# Side-chain replacements in a helical minibinder against elongation factor 1-gamma

A phenylalanine projecting from a helix was the most distinctive residue of the site studied here, on the C-terminal domain of elongation factor 1-gamma from *Prunus avium*. Nothing was assayed: all structures and effects on binding were computed predictions.

Target sequence: PKNPLDLLPPSNMVLDDWKRLYSNTKTNFREVAIKGFWDMYDPEGYSLWFCEYKYNDENTVSFVTLNKVGGFLQRMDLARKYAFGKMLVIGSEPPFKVKGLWLFRGQEIPPFVMEECYDMELYNWTKVDLSDENQKERVNQVIEDQEPFEGEALLDAKCFK

Starting binder, 63 residues: MSEEEEERLKRIAKLLRKAFKAFEVLREAARAGGEVGRDEFLDFAQDFIDKVEELYEFIRELQ

In silico complex, binder last:
């Protein structure tokens, strides 16, 4: 049985090319990786989503919080061909905040991801509005692991690719 | 110092901070004792090693 996303019209964005650019960019990240992302991005074939963990006050232990995010990314393996994600664990002291940015094939978060990855319901999801320059800049900041992020230190950043 | 050298130093500092934070997490996990399983602890240790290796590889490429 074929994944429904394989039936969508072809996109001008080649996800693996973006993943390689992201992984290979060592310096001048804004000028190379971020610029390259926007050169590649196809809003007709993909969509961008912010996420924020709903229960940040419960993130009182560093390694527990990191394992929770790690587990989420492991369970997302079903979407590897259709997604790229960045998750920031934020704070120098508990409680830690978890915020992220996800790129998904198609115009919605894929239904099979929502149905099969229970972690998805632990986050608030907001589709990025690229007409808003502040939101576009926030996309850049999450992708690059900007620190400080919105005024706070990062404990870690994890990438789904 | 040139802009390029400044950017390289900023990247080194960032990678070093990442490794240090990973070590702090590993130390916290170690202090938690039996609440952290052996495989889980080794995963954090590997994460620290990976971050140190990333820093080392970046410095080596500057040669």
């Amino acid at each position: 049985p074929k994944n429904p996303l394989d039936l969508l019209p072809p996109s001008n964005m080649v996800l693996d090319d973006w993943k390689r650019l992201y992984s290979n960019t060592k310096t001048n990240f804004r000028e190379v990786a971020i610029k390259g992302f926007w050169d590649m991005y196809d809003p007709e074939g993909y969509s961008l989503w912010f996420c924020e963990y709903k229960y940040n006050d419960e993130n009182t232990v560093s390694f527990v919080t990191l394992n929770k995010v790690g587990g989420f990314l492991q369970r997302m393996d079903l979407a590897r061909k259709y997604a790229f994600g960045k998750m920031l664990v934020i704070g120098s002291e508990p409680p830690f905040k978890v915020k992220g940015l996800w790129l998904f094939r198609g115009q919605e978060i894929p239904p099979f991801v929502m149905e099969e990855c229970y972690d998805m319901e632990l986050y608030n999801w907001t589709k990025v509005d690229l007409s808003d320059e502040n939101q576009k800049e926030r996309v850049n900041q999450v992708i690059e692991d900007q620190e400080p992020f919105e005024g706070e230190a990062l404990l870690d950043a994890k990438c789904f690719k | 110092m040139s802009e390029e050298e400044e950017e390289r130093l900023k990247r080194i500092a960032k990678l070093l901070r990442k490794a240090f934070k990973a070590f702090e997490v590993l130390r916290e996990a170690a202090r938690a004792g039996g609440e952290v399983g052996r495989d889980e602890f080794l995963d954090f240790a590997q994460d620290f090693i990976d971050k140190v290796e990333e820093l080392y590889e970046f410095i080596r490429e500057l040669q």

The two binder helices surrounded this residue, target Phe63, with Val25, Glu28, Ala29, Ala32, Val36 and Phe44. They also reached target Glu147, Leu155 and Asp156, and the loop bearing Lys26 and Thr27. Each step modified the best design so far, termed the parent.

## 1. Glu4Gln and Asp43Asn

Two binder acids, Glu4 in helix 1 and Asp43 in helix 2, became amides; neither had touched the target consistently. The replacements did essentially nothing to predicted binding and were not kept. Neither amide engaged the target, which probably explained the indifference.

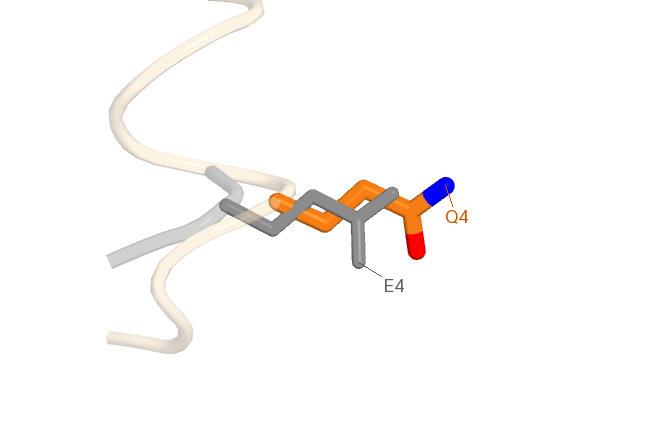
Glu4Gln, with the old side chain gray and the new one orange; target residues, blue in other close-ups, are too distant to appear. These views use one predicted model apiece and draw its polar contacts as dashes; a bond that most other predictions lack is treated as absent in the text.

## 2. Glu28Gln

Binder Glu28, in helix 1, hydrogen-bonded to target Ser62 and lay against Phe63. The glutamine variant underperformed the parent in predicted binding and was discarded. Both contacts survived, suggesting that the negative charge mattered, although the contacts did not show why.

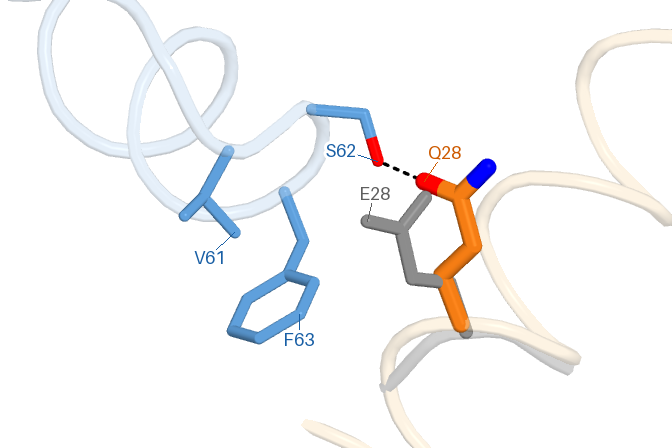
Glu28Gln beside target Val61, Ser62 and Phe63.

## 3. Lys21Leu

Binder Lys21, in helix 1, rested against target Leu155. With leucine installed, the design was predicted to be a far inferior binder, and lysine was retained. The variant could not be placed reliably on the target, so no new contacts could be assigned. Lysine's reach or charge may have been needed.

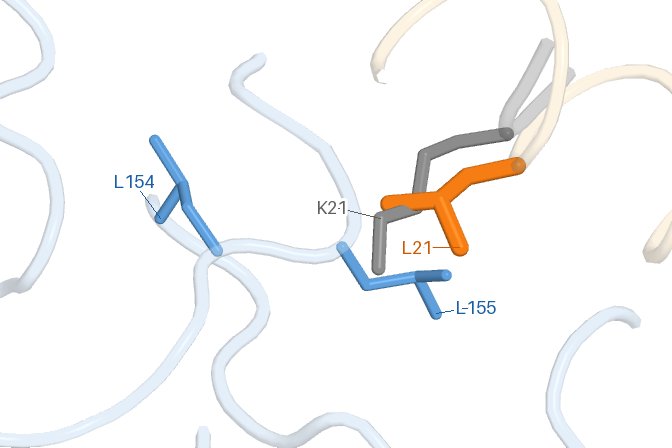
Lys21Leu beside target Leu154 and Leu155.

## 4. Glu28Leu

Leucine replaced the binder glutamate that touched target Ser62 and Phe63. The effect was to reduce predicted binding greatly, and the parent stood. Leu28 still met Phe63 but could not hydrogen-bond to Ser62. Losing both bond and charge plausibly cost more than losing the charge alone.

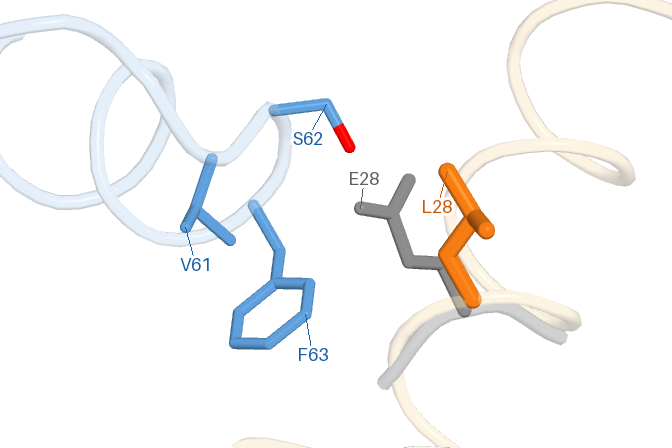
Glu28Leu with target Val61, Ser62 and Phe63.

## 5. Glu28Asp

The same binder glutamate, contacting target Ser62 and Phe63, was shortened by one carbon. Modelled binding paralleled that of the parent, which was kept. Asp28 preserved both contacts, suggesting that the carboxylate mattered more than side-chain length.

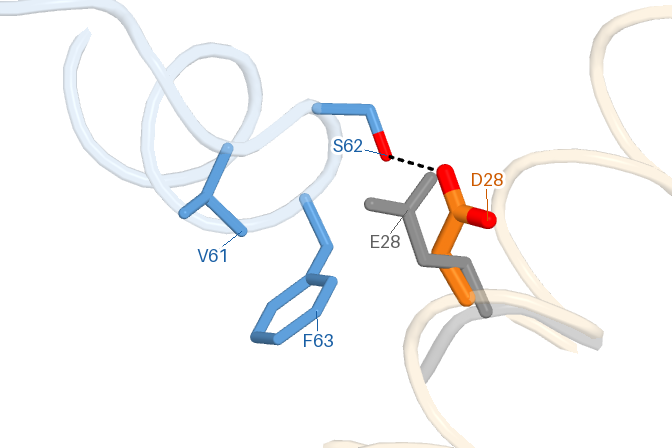
Glu28Asp with target Val61, Ser62 and Phe63.

## 6. Arg11Tyr

Binder Arg11, in helix 1, donated a hydrogen bond to the backbone of target Lys26. With tyrosine installed, the design was predicted to be a far superior binder and became the parent.

Tyr11 gave up that bond and settled against target Lys26 and Thr27, while binder Glu7 gained contact with target Asn28 and a hydrogen bond to its backbone. A rigid ring probably offered this loop a better surface than flexible arginine did. The Glu7 contacts had also appeared with Glu28Leu, so they did not guarantee a gain.

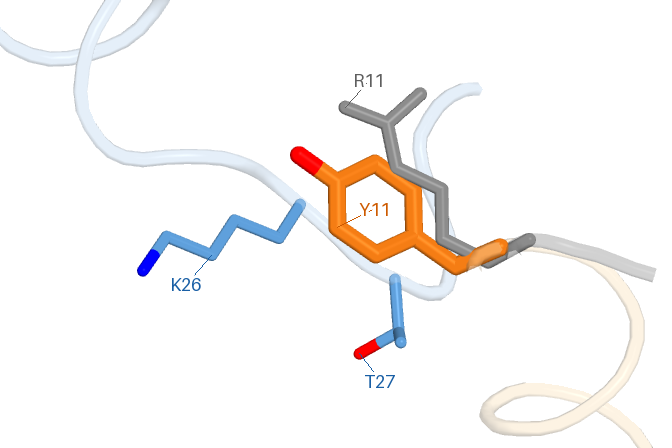
Arg11Tyr beside target Lys26 and Thr27.

## 7. Glu24Leu

Binder Glu24, in helix 1, had no persistent partner on the target. Its replacement improved predicted binding slightly and was carried forward. Leu24 had no such partner either, so any benefit was presumably indirect, perhaps through leucine's strong preference for helices.

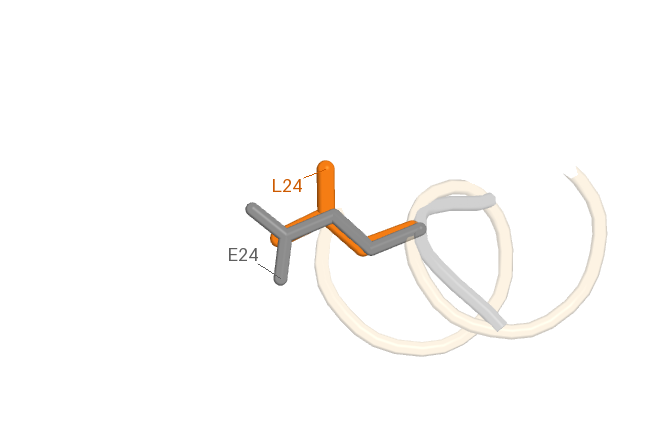
Glu24Leu, with no target residue near enough to draw.

## 8. Phe23Leu and Glu40Leu

Binder Phe23, in helix 1, made no lasting target contact, whereas Glu40, in helix 2, hydrogen-bonded to target Asn67. The double variant slightly outperformed the parent in predicted binding and succeeded it.

Leu23 remained unengaged, and Leu40 lay against target Phe63 and Asn67. Meanwhile, binder Val36 lost contact with Phe63, and binder Phe44 with Asn67. Nonpolar cover from Leu40 may have suited the aromatic ring, but this step could not separate the two replacements.

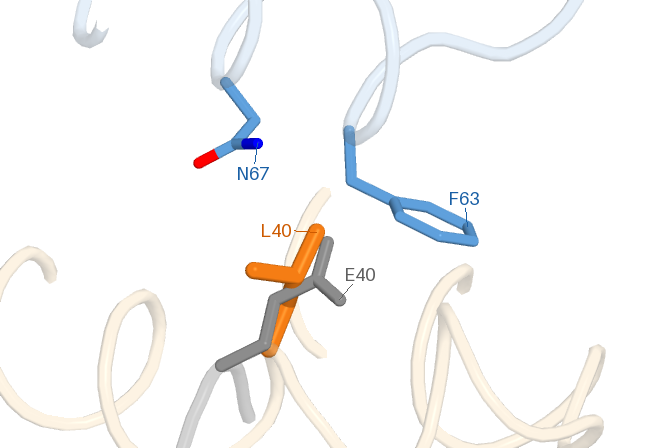
Glu40Leu beside target Phe63 and Asn67.

## 9. Glu61Trp

In this parent, binder Glu61, near the end of helix 2, formed a salt bridge with target Lys26. With tryptophan installed, the design was predicted to be an equivalent binder and was not adopted. Trp61 found no stable contact, implying that the bridge contributed little.

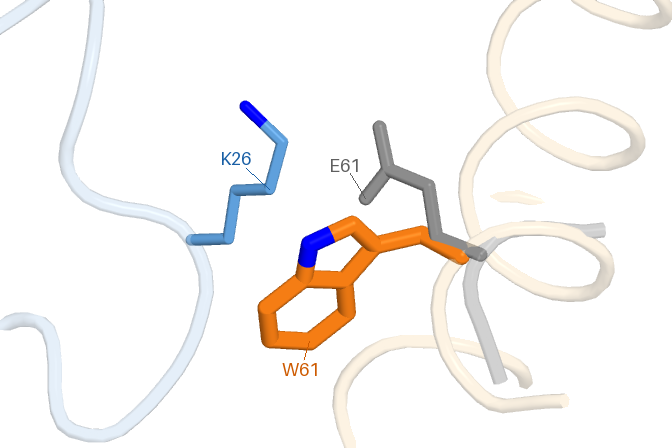
Glu61Trp with target Lys26.

## 10. Glu28Val and Phe44Arg

Binder Glu28 engaged target Ser62 and Phe63, while Phe44, in helix 2, leaned on target Phe63 and Leu66. Together the replacements reduced predicted binding, and both were dropped.

Val28 kept only the Phe63 contact. Arg44 retained the packing and, like binder Asp43, gained a hydrogen bond to target Asn67, but brought its positive charge near target Lys158. The missing carboxylate, charge repulsion or both could have been responsible.

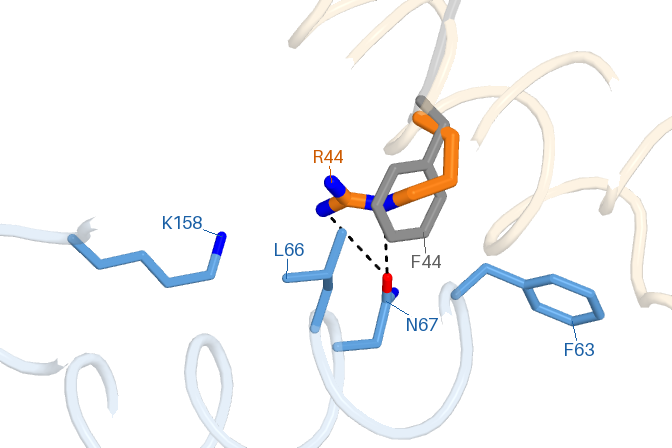
Phe44Arg among target Phe63, Leu66, Asn67 and Lys158.

## 11. Leu40Glu

Binder Leu40, which touched target Phe63 and Asn67, reverted to glutamate while Leu23 stayed. The variant probably underperformed the parent in modelled binding, so leucine remained. The original Asn67 hydrogen bond returned, as did the earlier contacts of binder Val36 and Phe44, but Glu28 lost its bond to target Ser62. This tentatively supported a contribution from Leu40 in step 8.

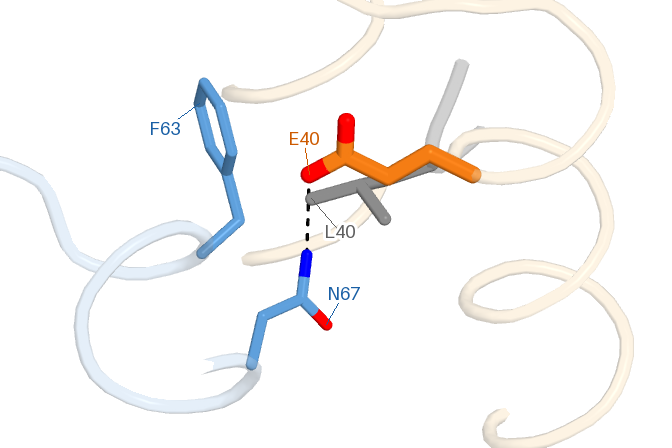
Leu40Glu beside target Phe63 and Asn67.

## 12. Glu7Ser

Binder Glu7, early in helix 1, touched target Thr27 and Asn28 and hydrogen-bonded to the latter's backbone. With serine installed, the design was an equivalent binder by prediction, and the parent stood. Ser7 still touched Thr27 and bonded to Asn28, so a small polar residue apparently sufficed, even though binder Glu61 lost its salt bridge.

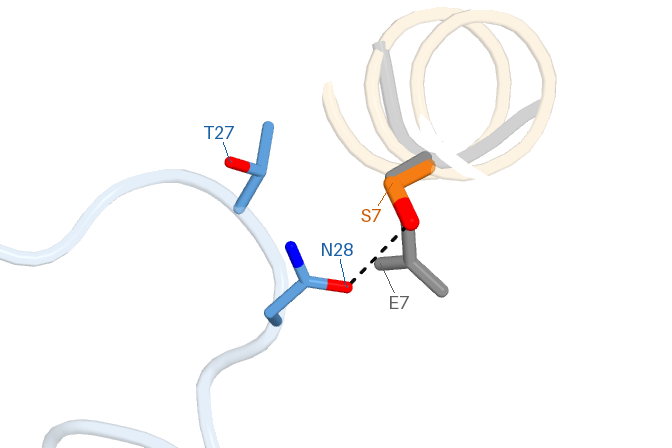
Glu7Ser beside target Thr27 and Asn28.

## 13. Glu61Gln

Glutamine neutralized the binder acid paired with target Lys26. This did essentially nothing to predicted binding and was not kept. Gln61 held no regular contact. As with tryptophan, the bridge seemed dispensable, as ion pairs often are when water competes for them.

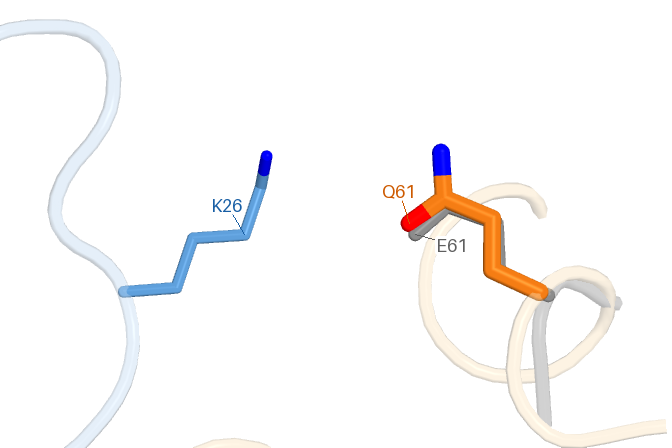
Glu61Gln with target Lys26.

## 14. Glu4Leu

Binder Glu4, still without a consistent target contact, became leucine. Computed binding paralleled that of the parent, which was retained. Leu4 also stayed unengaged, and binder Glu7 lost its bond to the target Asn28 backbone at no evident cost.

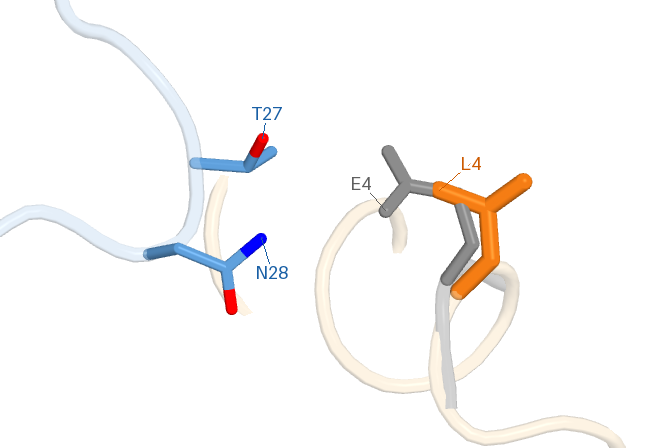
Glu4Leu with target Thr27 and Asn28.

## 15. Arg17His

Binder Arg17, in helix 1, formed a salt bridge with target Glu147. With histidine installed, the design was expected to bind about equally well, and arginine stayed. His17 only grazed Glu147, suggesting that this bridge, too, added little.

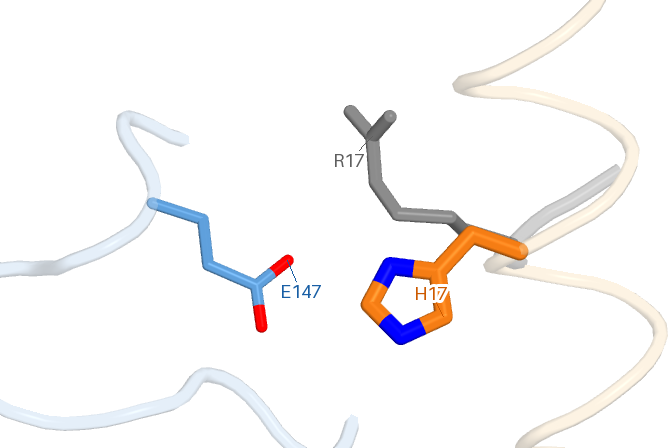
Arg17His beside target Glu147.

## 16. Arg8Gln and Lys21Val

Binder Arg8, in helix 1, merely brushed target Thr27. Lys21 by now formed a salt bridge with target Glu147 and a hydrogen bond to the Leu154 backbone, besides resting on Leu155. The replacements reduced predicted binding and were rejected.

Gln8 still brushed Thr27, while Val21 kept only the Leu155 contact. Loss of the lysine's amino group was the likelier cause, consistent with Lys21Leu, although neither replacement was tried alone.

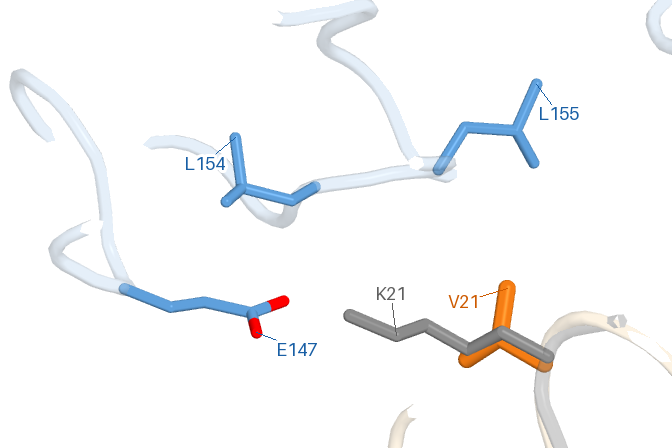
Lys21Val among target Glu147, Leu154 and Leu155.

## 17. Val52Ala

Binder Val52, in helix 2, had no sustained target contact. The alanine variant underperformed the parent in predicted binding and was set aside. Ala52 was likewise unengaged, and binder Val36 regained contact with target Phe63. These contacts did not explain the loss; the smaller side chain may have loosened packing within the binder.

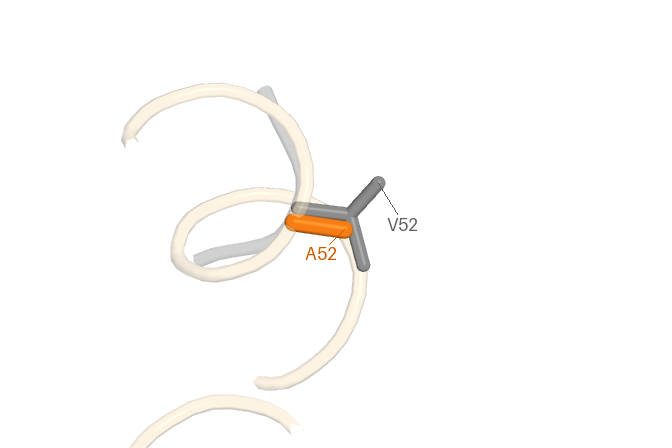
Val52Ala, with no target residue within drawing range.

## The resulting design and the target's preferences

The best design arose in step 8 and carried Arg11Tyr, Phe23Leu, Glu24Leu and Glu40Leu. It was predicted to bind far better than the starting design, with a confidently modelled interface.

Final sequence: MSEEEEERLKYIAKLLRKAFKALLVLREAARAGGEVGRDLFLDFAQDFIDKVEELYEFIRELQ

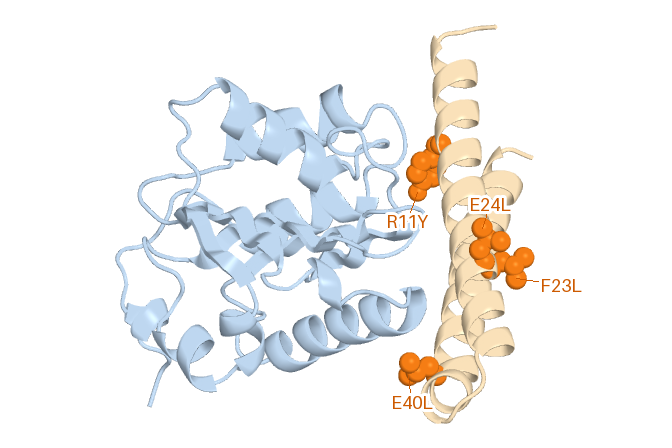
The final complex, with the target pale blue, the binder pale orange and side chains differing from the start as orange spheres.

The predictions favored three binder side chains most clearly: tyrosine at position 11 against target Lys26 and Thr27, lysine at 21 reaching target Glu147, Leu154 and Leu155, and either acid at 28 bonding to target Ser62. Around target Phe63 and Leu66, the favored design presented a nonpolar surface of Val25, Ala29, Ala32, Leu40 and Phe44. Of these, only Leu40 was varied alone, and it was probably preferable to glutamate. Away from direct contact, leucine at 24 helped slightly, while binder positions 4, 7, 17 and 61 tolerated the replacements tried.

The predictions argued against aliphatic residues at binder position 21, uncharged residues at 28 and alanine at 52. Less certainly, they also disfavored arginine at 44, close to target Lys158.